# Minibinder design against an AbiEii/AbiGii family nucleotidyl transferase

The target was a nucleotidyl transferase of the AbiEii/AbiGii toxin family from a Deltaproteobacteria bacterium.

Target sequence: MAELASFTEQRRLSVTGIVATKLHAILDRGTRRDFFDLYVTMQIQALGIAECLAAMRDVYGPELNEPLLLRALTYFEDAEREATLPGEGANDWTTVKDFFLTRVGQLLVPPTKVLAIQAREVDVRPRHEGA

Starting minibinder: PSNKEIAEAIYKAYKEAYKLALKFVELRDELKKEGASDDDIDDIDDIIFILLLIIILLGDLYDYYAN

Computed backbone of the complex, before any changes:
């Protein structure tokens, strides 16, 4: 048990450090590679934005300016000034950009609120289960 | 080879490592759906994690040669 928990926990701690480092780099400089690195990490580790913010809190403490972090994740001007990376596919950057725009947008407009608006426009459905 | 040529080869390796990691994610999901043991899933997660470390290292190595 201790050995298995230690391996799993060591992976979690290492991923936490990687995410926090990449997100900090995006806040500091926002290079094209910084966005690709965070994107790749999130994809293969099945992470959402909430987990990335949690990683930042774990590494840097609870006083983080999370609205600033979210804005940095959708600020692409510096990355777009750079030449495309060698071997970058025609749609790779657009895929990364759309990913961050969508995932940050979902945090700003919660899915429950969006679903409630859509339901009112299309149909009146039964009251939720409640309690 | 020039520094730029080395950087290009490194980034190609970065992309290949990412594609391989995604294949292991697919394998993990398939095995989990088929009822694979926690130990087997943990072994796959170790492989994916090692590939992540390789990807990060390749990115840093790219920066060294590209700049």

Nothing was measured; all structures and effects on binding were computed predictions.

## Around target R33, P86 and I44

Once D60N was introduced, the binder was predicted to be neither tighter nor weaker than the starting design, which remained the current lead. On binder helix 2, D60 had only grazed target K22 and R33. The neutral amide hydrogen-bonded to R33, with no evident benefit.

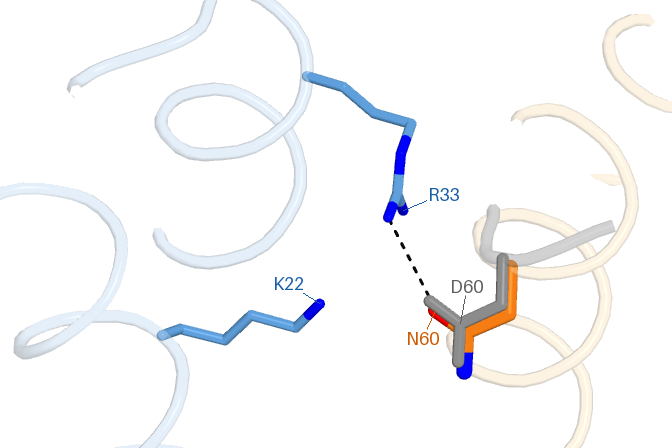
D60N near target K22 and R33, with the old side chain gray, the new one orange and target residues blue. In every panel, a dashed line is a polar contact in that particular model; a bond that most other predictions lack is treated as absent in the text.

The predicted effect of Y11M/V25Y on binding, judged against the current lead, was a large reduction. On binder helix 1, Y11 had rested against target loop residues L85, P86 and G87, and V25 against target I44. The candidate could not be placed reliably, and neither mutation could be blamed individually.

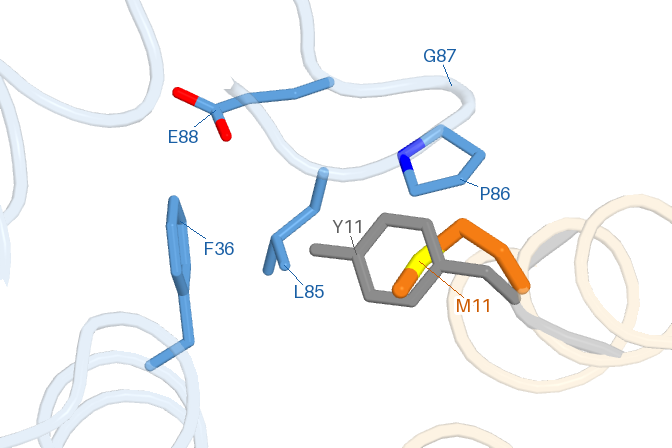
Y11M overlaid on the earlier pose, with target F36 and L85 to E88.

Versus the current lead, S2P/G59L was expected to be a far weaker binder. Binder loop position 2 made no lasting target contact in either form. On helix 2, the backbone hydrogen bond from G59 to target R33 gave way to leucine packing against target D37, and binder Y14 lost its hydrogen bond to D37. Leucine may have crowded this spot, although it was not tested alone.

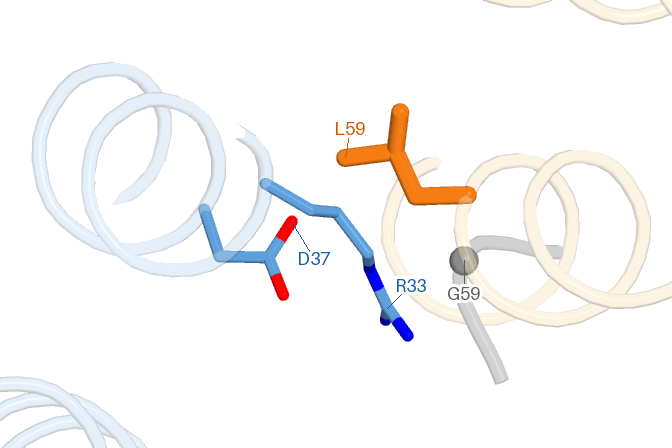
G59L beside target R33 and D37.

With D60K introduced, the modelled binder became much weaker. No dependable binding geometry emerged. Since neutral asparagine had been tolerated here, the likely problem was a positive charge placed near target K22 and R33, more than the loss of the acid.

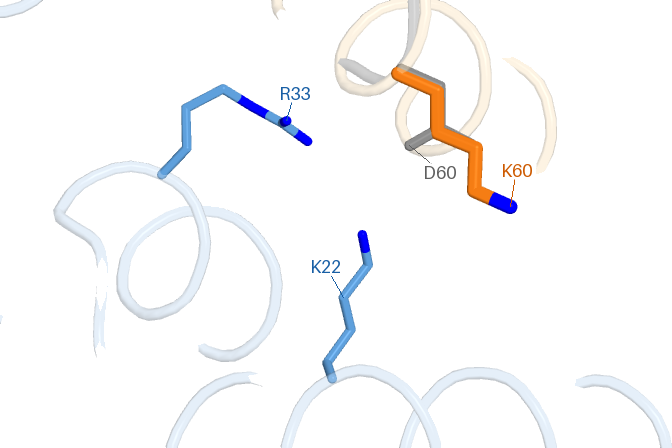
D60K overlaid on the earlier pose, with target K22 and R33.

The computed effect of A21L on binding was a large reduction. The small helix 1 alanine had sat against target I44, and the leucine candidate had no reliable placement, suggesting little spare room.

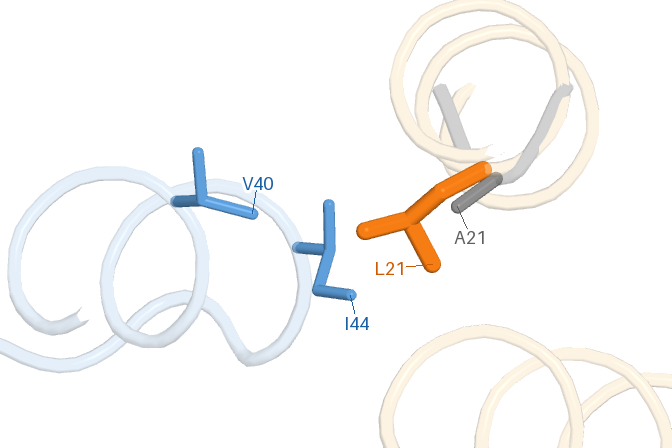
A21L overlaid on the earlier pose, with target V40 and I44.

Compared with the current lead, A21M was predicted to bind far more weakly. Its position on the target was also uncertain. A flexible, unbranched chain did not substitute for alanine either, which pointed to a size limit beside target I44.

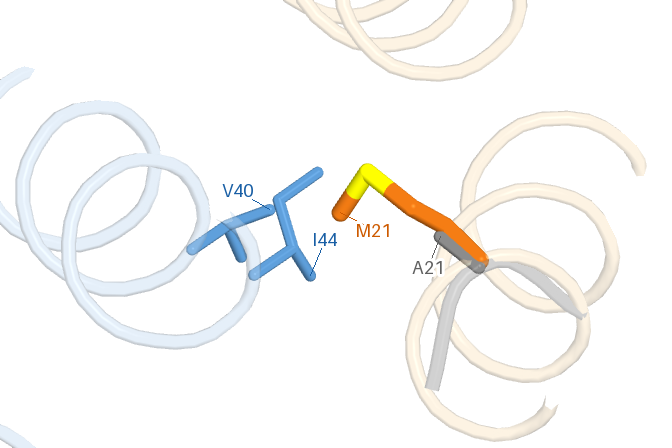
A21M overlaid on the earlier pose, with target V40 and I44.

## Helix 2 near target L4 and I44

Once D39E was introduced, predicted binding became neither tighter nor weaker. Neither acid engaged the target consistently from this helix 2 position, so the extra length apparently mattered little.

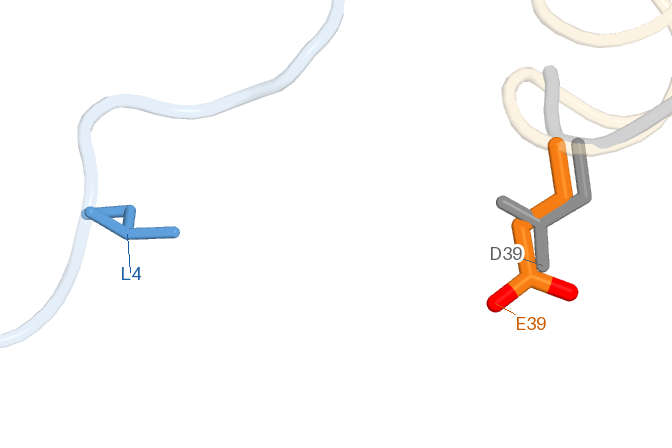
D39E with target L4.

The modelled effect of I48N was a large reduction in binding. Both side chains lay against target I44 from helix 2, so a lost contact did not explain it. A polar amide was probably a poor partner for that hydrophobic surface, and asparagine also favors helices less.

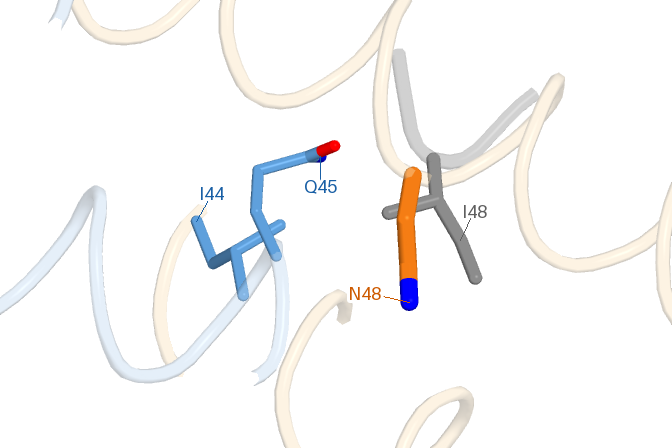
I48N beside target I44 and Q45.

## Helix 1, from the target's P86 loop to I44

Versus the current lead, E8Q was expected to be an equally good binder. Glutamate and glutamine both leaned on target P86, suggesting that this contact did not need a charge.

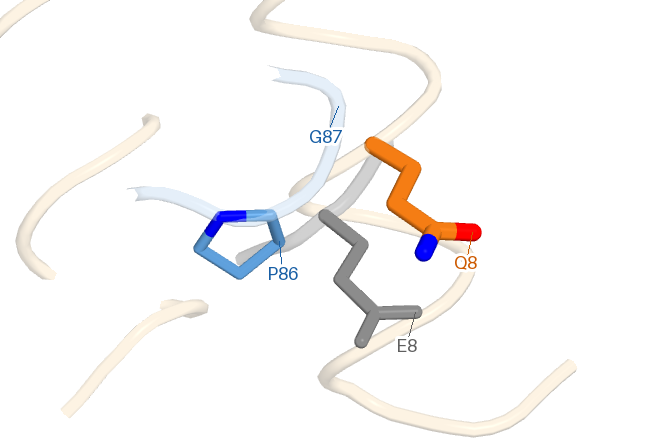
E8Q beside target P86 and G87.

Once K15F was introduced, the binder was predicted to bind more tightly, and this candidate became the current lead. Lysine had formed a salt bridge with target D92, whereas phenylalanine nestled against target F36, P86, G87 and E88. Binder Y11 exchanged its contact with target G87 for one with R33, binder K12 reached target P86, and binder Y14 added a hydrogen bond to the target D37 backbone. Fitting a ring between F36 and the loop seemed worth more than the ion pair.

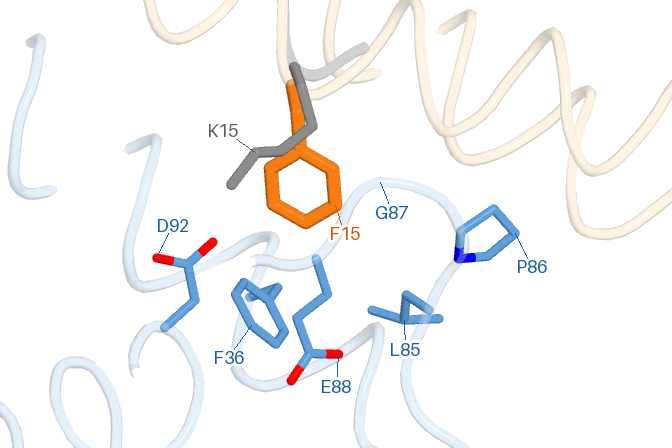
K15F with target F36, L85 to E88 and D92.

The predicted effect of V25L, judged against the new lead, was a reduction in binding. Leucine kept valine's contact with target I44, but binder D42 lost its salt bridge to target R11. The longer side chain may have shifted how the binder sat.

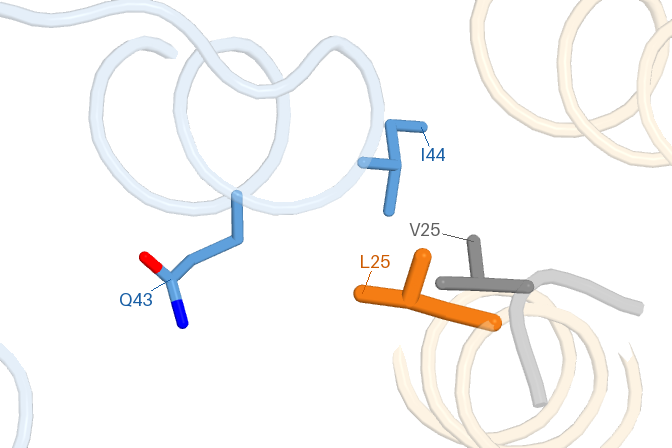
V25L beside target Q43 and I44.

Against the current lead, F15W was computed to bind about equally well. Tryptophan touched target F36, L85, G87 and E88 and hydrogen-bonded to the P86 backbone. Binder Y14, Y18 and L22 gained packing, but E8 and K12 left target P86, and Y14 lost its bond to the target D37 backbone. These changes apparently cancelled out, and F15 stayed.

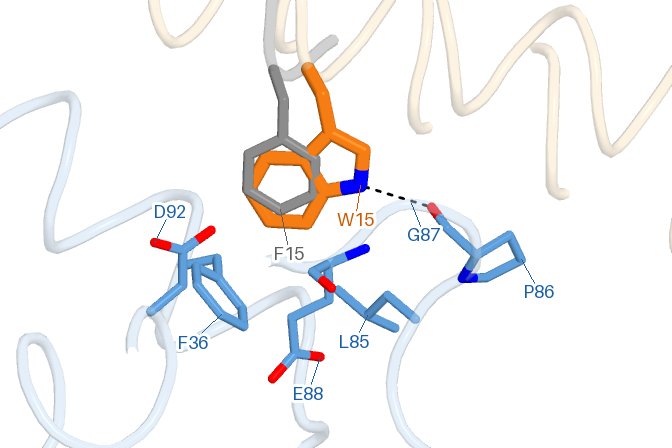
F15W with target F36, L85 to E88 and D92.

With Y11S introduced, the modelled binder became tighter, making Y11S/K15F the current lead. Tyrosine had lain against target R33, L85 and P86; serine kept the P86 contact and hydrogen-bonded to its backbone. Binder K12 also formed a backbone-to-backbone hydrogen bond with P86, although binder F15 lost contact with that proline. Binder Y14 shifted its packing from target D37 and V40 to R33 and F36. The small polar residue plausibly let the helix approach the loop closely enough to bond with it.

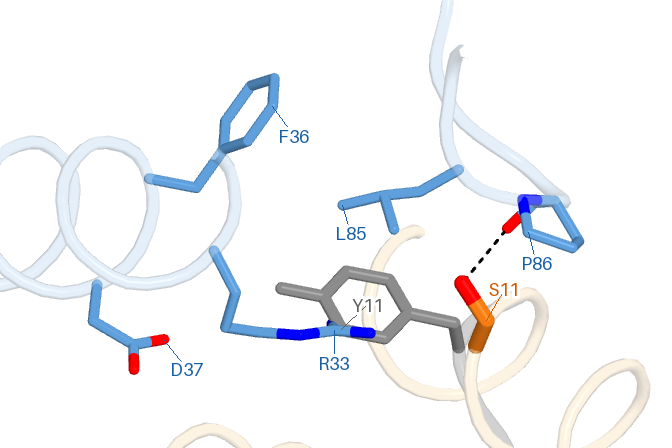
Y11S with target R33, F36, D37, L85 and P86.

## The target's helical face

The computed effect of D45E on binding was neutral, and the lead was unchanged. Either acid on helix 2 merely brushed target R11. Elsewhere, binder L22 reached target Q43 and binder R28 bonded to the target I44 backbone, while binder Y62 left target L85.

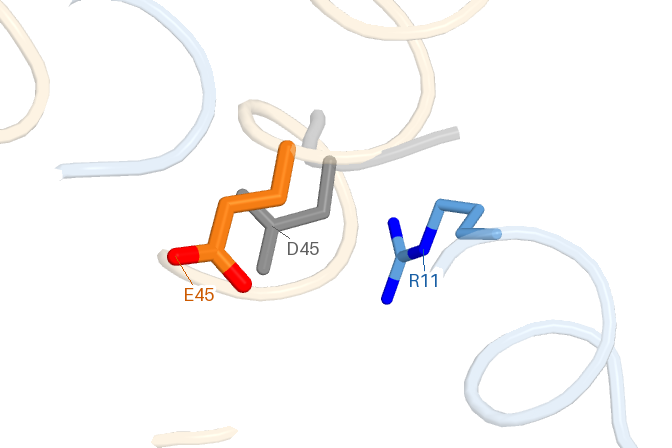
D45E near target R11.

Versus the current lead, I56L was predicted to be an equally good binder, and it was not retained. Both isomers fitted against target I18 and D37, suggesting that branching mattered little at this helix 2 site. Binder L22 gained contact with target Q43, while binder L52 lost target I18.

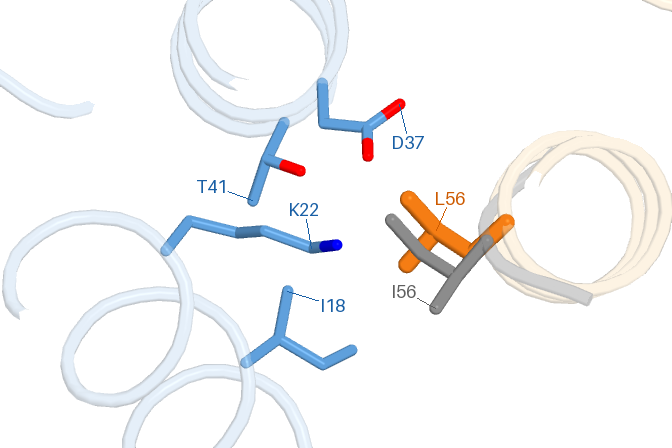
I56L with target I18, K22, D37 and T41.

Once A17N/I48L was introduced, predicted binding became tighter, and both mutations entered the current lead. Position 17 on helix 1 had no persistent target contact before or after, and L48 met target I44 as isoleucine had. Binder K19 gained a hydrogen bond to the target G87 backbone, and binder L22 settled against target Y39 and Q43. Binder D46 and Y62 lost contact with target F7 and L85, respectively. Leucine preserved the hydrophobic character that N48 had lacked, but the gain could not be assigned to either mutation.

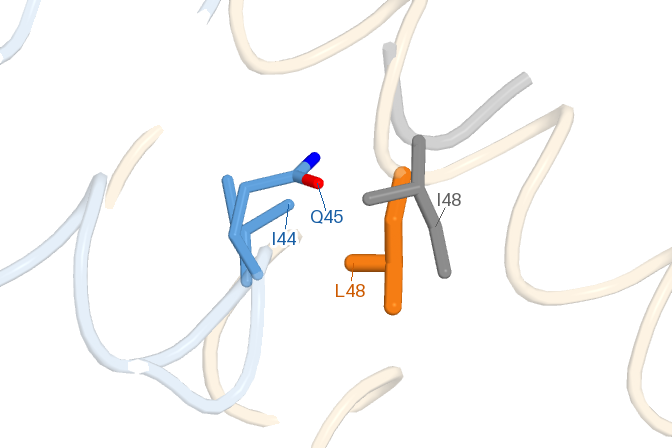
I48L beside target I44 and Q45.

The expected effect of E8M/Y18R on binding was neutral, so neither mutation was kept. Methionine maintained the contact with target P86, as glutamine had. On helix 1, Y18 had covered target F36, Y39 and V40; arginine kept F36 and formed a salt bridge with target D92. Binder K19 lost its bond to target G87, and the new ion pair may only have offset the losses.

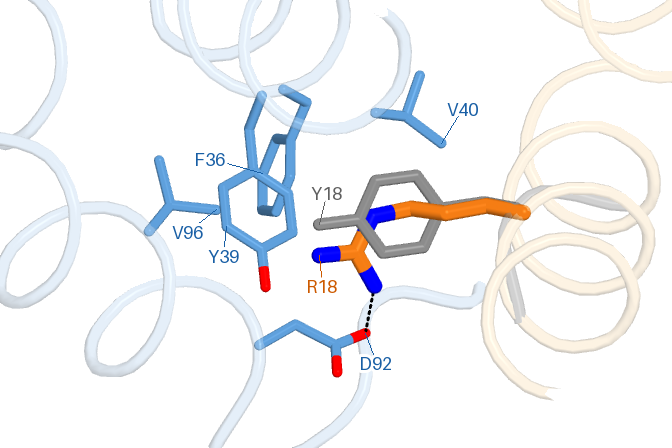
Y18R with target F36, Y39, V40, D92 and V96.

## The whole interface

The best design was Y11S/K15F/A17N/I48L. It was predicted to bind far better than the start, with a confidently modelled interface.

Final sequence: PSNKEIAEAISKAYFENYKLALKFVELRDELKKEGASDDDIDDIDDILFILLLIIILLGDLYDYYAN

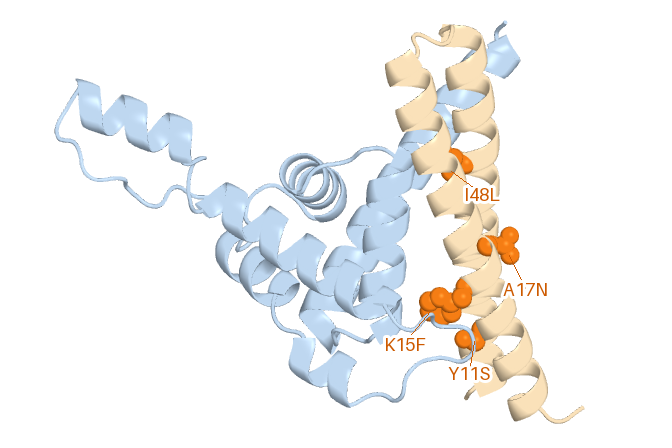
The final complex, with the target pale blue, the binder pale orange and side chains that differ from the start as orange spheres.

At the target's P86 loop, the predictions favored a small hydrogen-bonding serine at binder position 11 and an aromatic residue, F or W, at position 15 against target F36. Binder K12 and K19 bonded to the loop backbone, while Y14 and Y18 engaged the target helix from R33 to V40.

Around target I44, they favored compact A21 and V25 and a hydrophobic residue, L or I, at binder position 48. Binder F49, L52, I55 and I56 continued the nonpolar face, flanked by salt bridges from D46 to target R11 and from D63 to target R33. Of these, only position 56 was varied, and it accepted leucine. Binder positions 8, 39 and 45 also tolerated the changes tried.

The predictions argued against larger side chains at binder positions 21 and 25, a polar amide at 48 and a positive charge at 60. Bulk at position 59 also looked unfavorable, though that evidence came only from a double mutant.